# Mutating a nanobody against a ZW10 helical domain

The target was the ZW10 C-terminal helical domain-containing protein from Exobasidiomycetes.

Target sequence: MSALGALVEHVLSRVLSEVEDLEDISEKESERIAEAVKLLAPLEDLFVDPRSGQTAVALFVPSWFKCSYLCEILTGSLADIDFLYSEAAALVDYSPRELAKLVRALFADTPKRQKLLEKFVIAPPT

Starting nanobody (both chains are numbered sequentially): QVQLQESGGGLVQAGGSLRLSCAASGNIDSTNIRGWYRQAPGKERELVAGITRSGLLFYADSVKGRFTISRDNAKNTVYLQMNSLKPEDTAVYYCAVLASRERPTSAELYYWGQGTQVTVSS

All structures and binding effects here were computed, and none was measured.

## 1. L56A, L57S, F58W

The L56A, L57S, F58W variant was predicted to bind far worse than the starting nanobody, our first reference. In CDR2, L56 had rested against the target's F65, S68, Y69 and E72, and F58 against its F83, A88 and A90, while L57 only grazed the target. Alanine may have left a gap, or tryptophan crowded the site, but the variant could not be placed reliably.

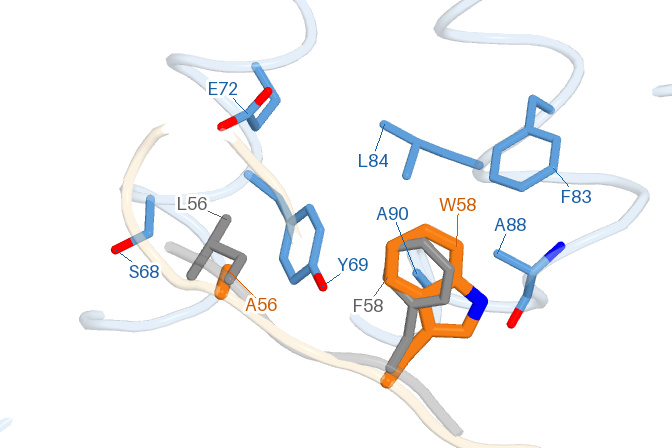
F58W and L56A overlaid on the earlier pose near target Y69 and F83, with old side chains gray, new ones orange and target residues blue. The close-ups each come from a single predicted structure, whose polar contacts are dashed; a bond that most other predictions lack is treated as absent in the text.

## 2. L98R, S100V, P104D

Carrying L98R, S100V and P104D in CDR3, the binder formed a much stronger predicted interaction and became the reference. R98 kept leucine's contact with the target's F83, adding a salt bridge to D80 and a hydrogen bond to the A79 backbone. V100 traded serine's bond to D80 for packing against target S77 and A79, while D104 made only glancing contact. The binder's R103 and T105 gained backbone hydrogen bonds to target L78 and A79, suggesting a better-seated loop, though no single mutation could be credited.

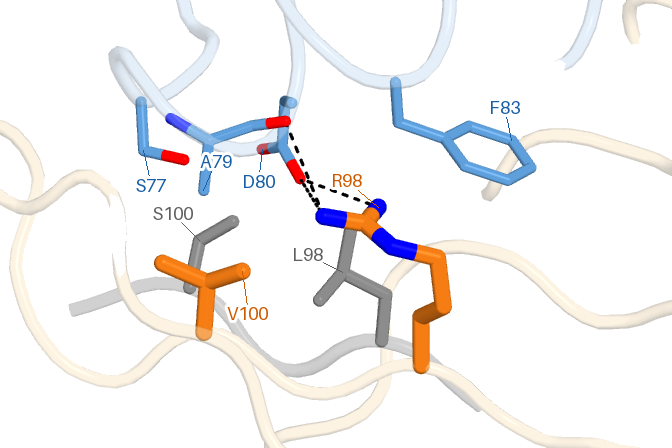
L98R and S100V beside target S77, A79, D80 and F83.

## 3. F58R, R103V

With F58R and R103V, predicted affinity fell sharply, and no reliable complex emerged. F58R put a charge against a nonpolar patch. R103 had lain against the target's F107 and hydrogen-bonded to its L74 and G76 backbone, which valine's side chain cannot do. Either change could have been responsible.

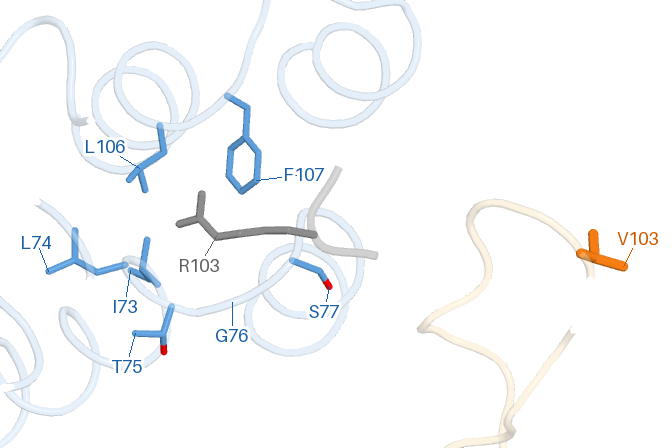
R103V overlaid on the earlier pose near target L74, G76 and F107.

## 4. I33F, L56I

The computed effect of I33F and L56I was strongly unfavorable. I33 in CDR1 had touched the target's F83, and L56 its S68, Y69 and E72. Both replacements were still hydrophobic, so shape may have been the problem, but the model was too uncertain to tell.

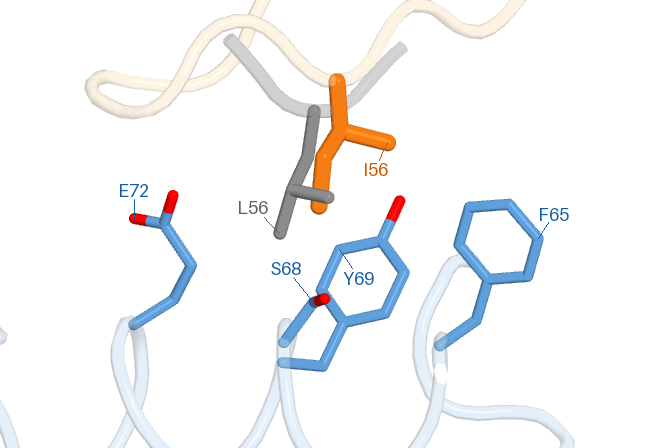
L56I near target F65, S68, Y69 and E72.

## 5. N32T, S54N, L109D

Introducing N32T, S54N and L109D left predicted binding essentially unchanged, and the reference stayed. T32 preserved the hydrogen bond to the target's D80, and N54 kept one to its E72 while also reaching K38. Position 109 made no lasting contact either way. Small polar residues seemed able to share these jobs.

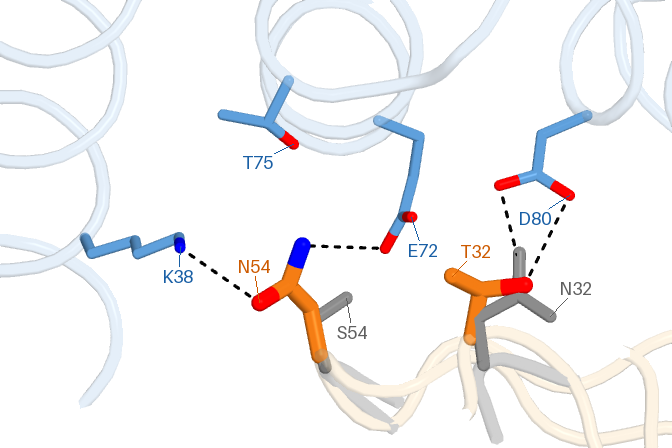
S54N and N32T with target K38, E72 and D80.

## 6. T52R, T105L

The T52R, T105L variant was severely impaired in predicted binding and had no dependable pose. T52 had nestled against the target's E72 and hydrogen-bonded to it, and arginine may have been too large despite its complementary charge. T105 had bonded to target A79 through its backbone, which leucine could in principle retain.

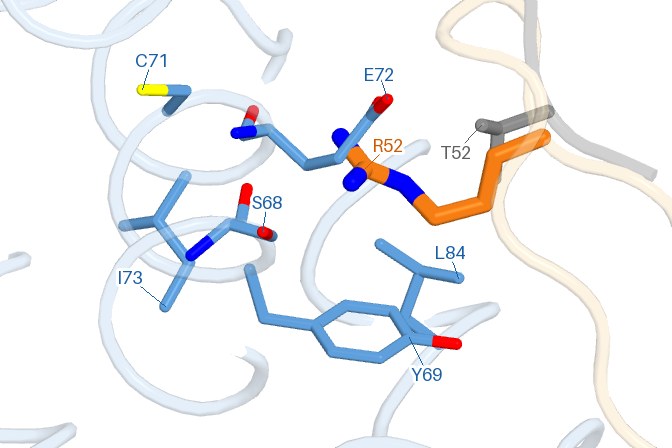
T52R overlaid on the earlier pose near target Y69, E72 and L84.

## 7. R98L, T105S

With R98L and T105S, the binder's modelled interaction roughly matched that of the reference. L98 gave up the bonds to the target's A79 and D80 but still touched F83. S105 lost its backbone bond to A79, while the binder's S106 gained contact with target K112. The salt bridge alone therefore probably did not explain design 2.

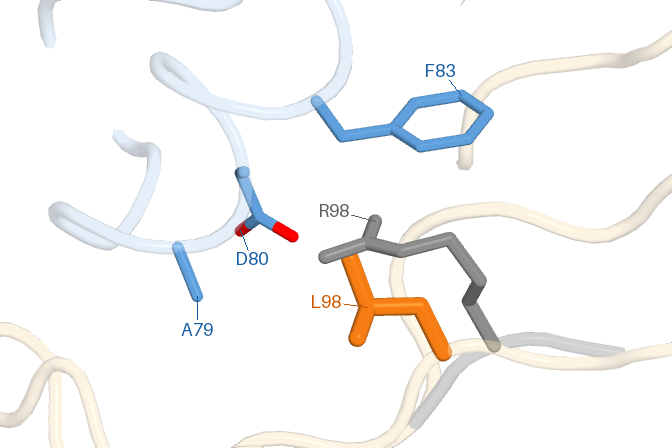
R98L beside target A79, D80 and F83.

## 8. F58M, V100A, R103M

Predicted affinity dropped steeply with F58M, V100A and R103M. These removed the ring facing the target's F83, trimmed the side chain against its S77 and A79, and took away R103's side-chain hydrogen-bond donors. Without a trustworthy pose, their effects could not be separated.

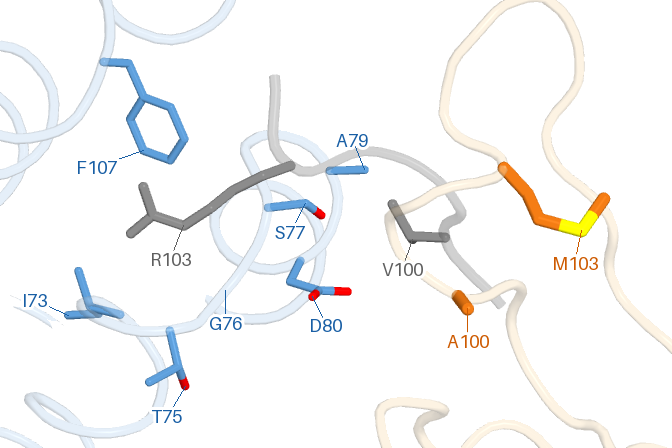
R103M and V100A overlaid on the earlier pose near target G76, S77, A79 and F107.

## 9. R98K, R103K

R98K and R103K had about no net effect on computed binding. K98 retained the salt bridge to the target's D80 and contact with F83, while K103 still reached its L74 backbone and F107. Several other hydrogen bonds disappeared, but long, positive side chains apparently preserved enough.

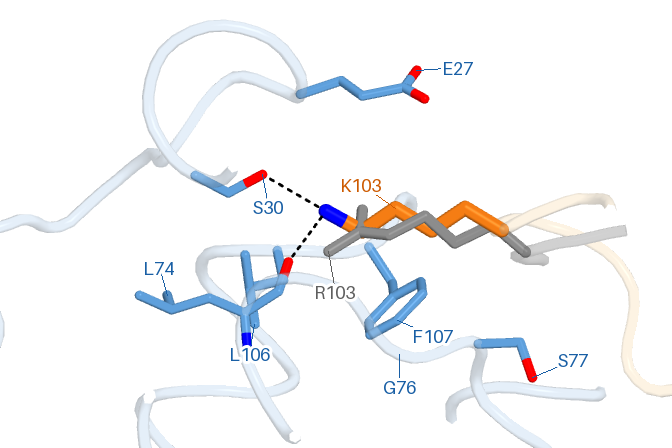
R103K near target L74, G76 and F107.

## 10. L56K, D104L, Y110R

When L56K, D104L and Y110R were introduced, predicted binding weakened greatly, leaving no credible pose. D104 and Y110 in CDR3 had only brushed the target. L56 had fitted closely against its S68, Y69 and E72, making lysine there a plausible cause.

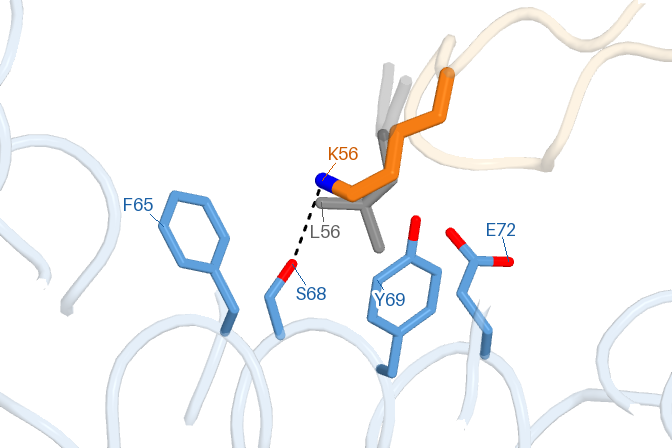
L56K near target F65, S68, Y69 and E72.

## 11. L57P, Y110R

The L57P, Y110R variant showed improved predicted binding and became the reference. Where tyrosine had skimmed the target's F83, R110 formed a salt bridge with its E87. P57 lost a backbone hydrogen bond to target Y69, although proline may have stiffened CDR2. The new charge pair was an appealing explanation, but neither mutation was tested alone.

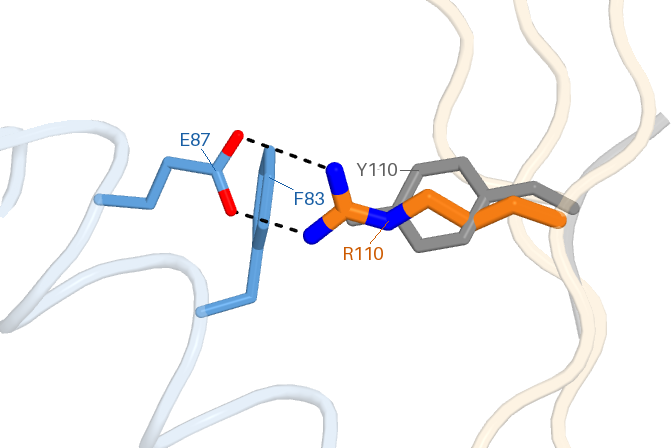
Y110R beside target F83 and E87.

## 12. R53K, L56R, A107S

Carrying R53K, L56R and A107S, the binder had a weaker predicted interaction than the reference. K53 kept the salt bridge to the target's D80 but lost the one to E72. R56 also left E72, reaching target E44 and hydrogen-bonding to S68. Position 107 stayed marginal. The new polar contacts may not have repaid the loss of leucine's fit.

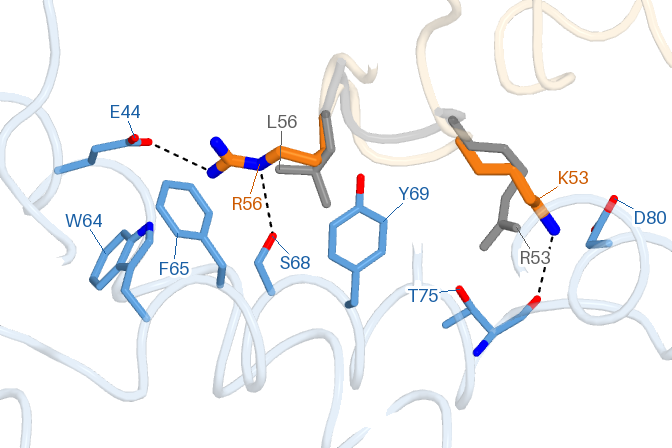
L56R and R53K with target E44, S68, Y69, T75 and D80.

## 13. R53P, T105N, E108D

Predicted affinity held about steady with R53P, T105N and E108D. N105 retained the backbone bond to the target's A79, and position 108 remained out of steady contact. P53 surrendered salt bridges to target E72 and D80 and a hydrogen bond to T75. The contacts did not explain this tolerance, which cast further suspicion on L56R in design 12.

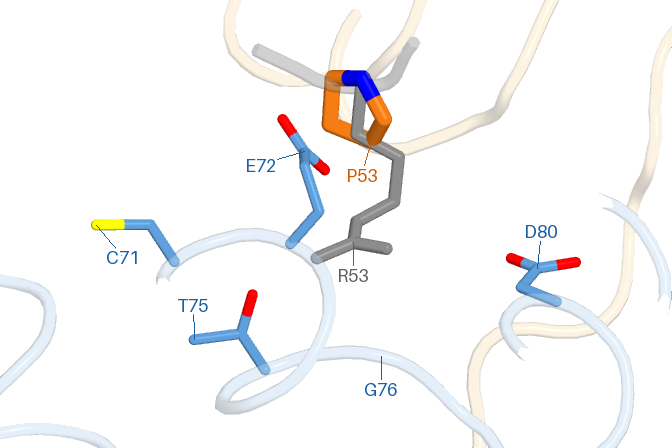
R53P near target E72, T75 and D80.

## 14. A107E, E108A

The computed effect of A107E and E108A was roughly neutral. Both CDR3 positions at most grazed the target's A79, before and after, so moving the negative charge probably mattered little.

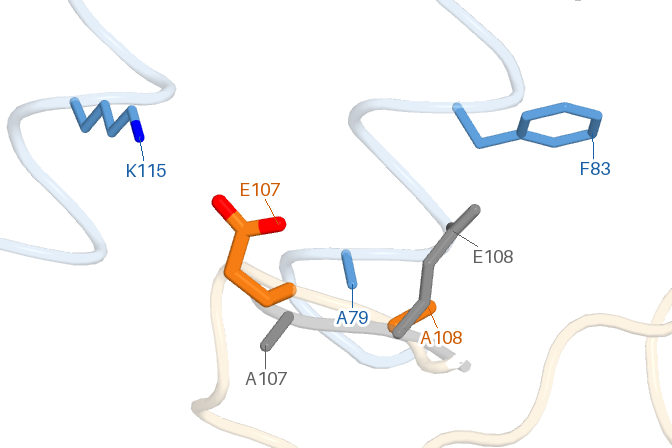
A107E and E108A near target A79, F83 and K115.

## 15. R98T, S106T

Adding R98T and S106T weakened predicted binding. T106 stayed peripheral, like serine, but T98 lost hold of the target's A79, D80 and F83. The tolerated leucine and lysine had both kept the F83 contact, suggesting that threonine was too short.

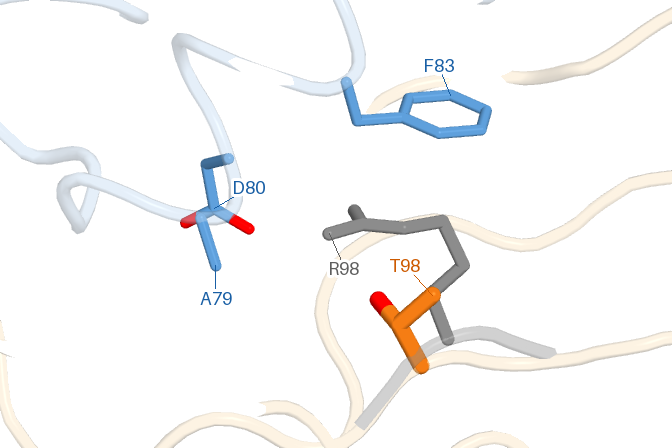
R98T beside target A79, D80 and F83.

## 16. T52D, S54Q

The T52D, S54Q variant fared far worse in predicted binding and could not be positioned with confidence. Both original hydroxyl-bearing residues had hydrogen-bonded to the target's E72. Aspartate probably repelled that glutamate, and glutamine may have been too long.

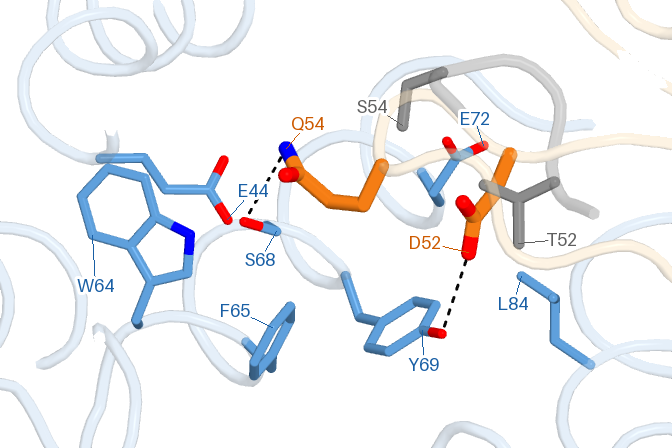
T52D and S54Q near target S68, Y69 and E72.

## 17. T52F, R98H, R110T

With T52F, R98H and R110T, the modelled interaction was much weaker than the reference's. F52 pressed against the target's Y69, E72 and L84 but could not hydrogen-bond to E72. H98 kept only the contact with target F83, and T110 lost the E87 salt bridge. Losing polar partners across this acidic surface probably outweighed the added packing.

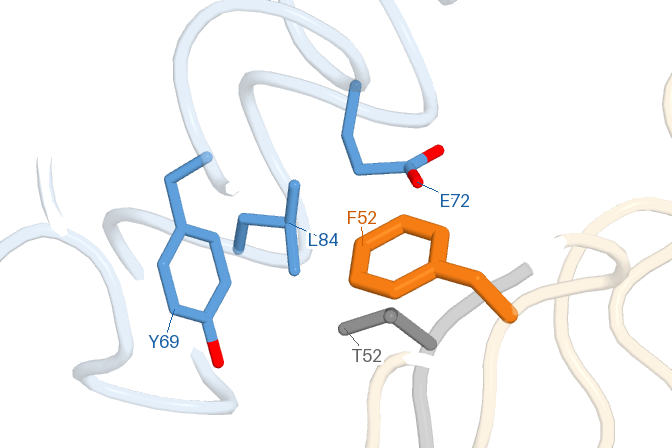
T52F against target Y69, E72 and L84.

## 18. F58V, R98I

Predicted affinity fell heavily with F58V and R98I. F58 had spanned the target's F83, L84, A88 and A90, whereas valine reached only A88. I98 kept just the F83 contact, as the tolerated leucine had, and the binder's R53 lost salt bridges that had seemed dispensable in design 13. That left the missing aromatic ring as the likeliest cause.

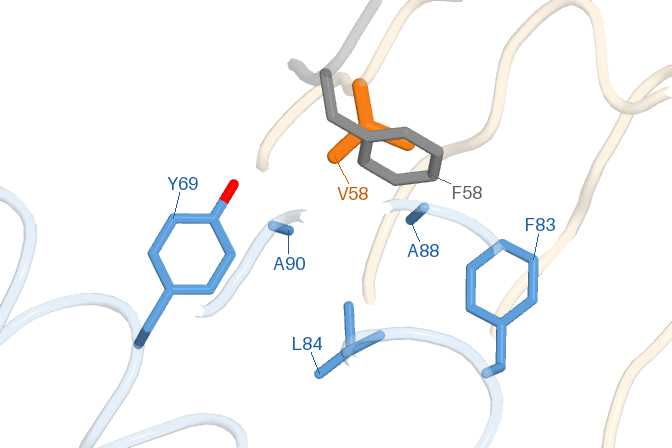
F58V near target F83, L84, A88 and A90.

## What this target wants from a binder

Design 11 was the best overall, with a confidently modelled interface and far better predicted binding than the start. It carried L98R, S100V and P104D from design 2, plus L57P and Y110R.

Final sequence: QVQLQESGGGLVQAGGSLRLSCAASGNIDSTNIRGWYRQAPGKERELVAGITRSGLPFYADSVKGRFTISRDNAKNTVYLQMNSLKPEDTAVYYCAVRAVRERDTSAELRYWGQGTQVTVSS

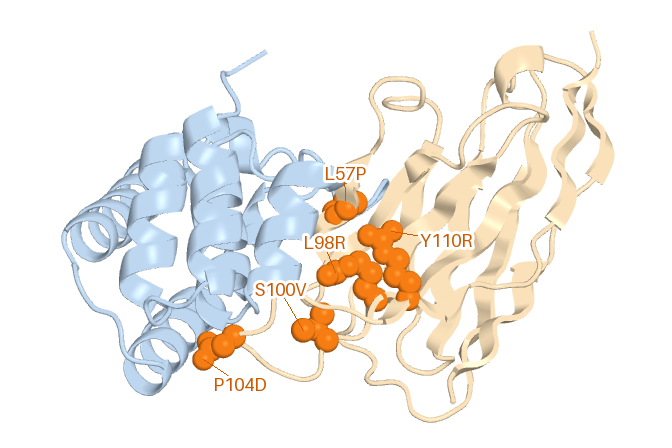
The final complex, with the target pale blue, the binder pale orange and side chains that differ from the start as orange spheres.

The predictions favored hydrophobic cover for the target's F83 to A90 region, supplied by the binder's F58, I33 and L47. Leucine suited binder position 56, against target Y69. Every design that replaced F58 or L56 fell behind, though always alongside other mutations.

The target's acidic residues favored hydrogen-bond donors and positive charges: threonine at binder position 52 and serine or asparagine at 54 for E72, and Y37 and R110 for E87. In CDR3, position 98 did best with enough reach for target F83 (arginine, lysine or leucine), and 103 with arginine or lysine directed at the target's backbone. V100 and the backbone of 105 sat against target A79, while binder positions 107 to 109 appeared permissive.

The predictions argued against bulk or negative charge at binder position 52, charge at 56, loss of the phenylalanine at 58, a short side chain at 98 and a nonpolar one at 103.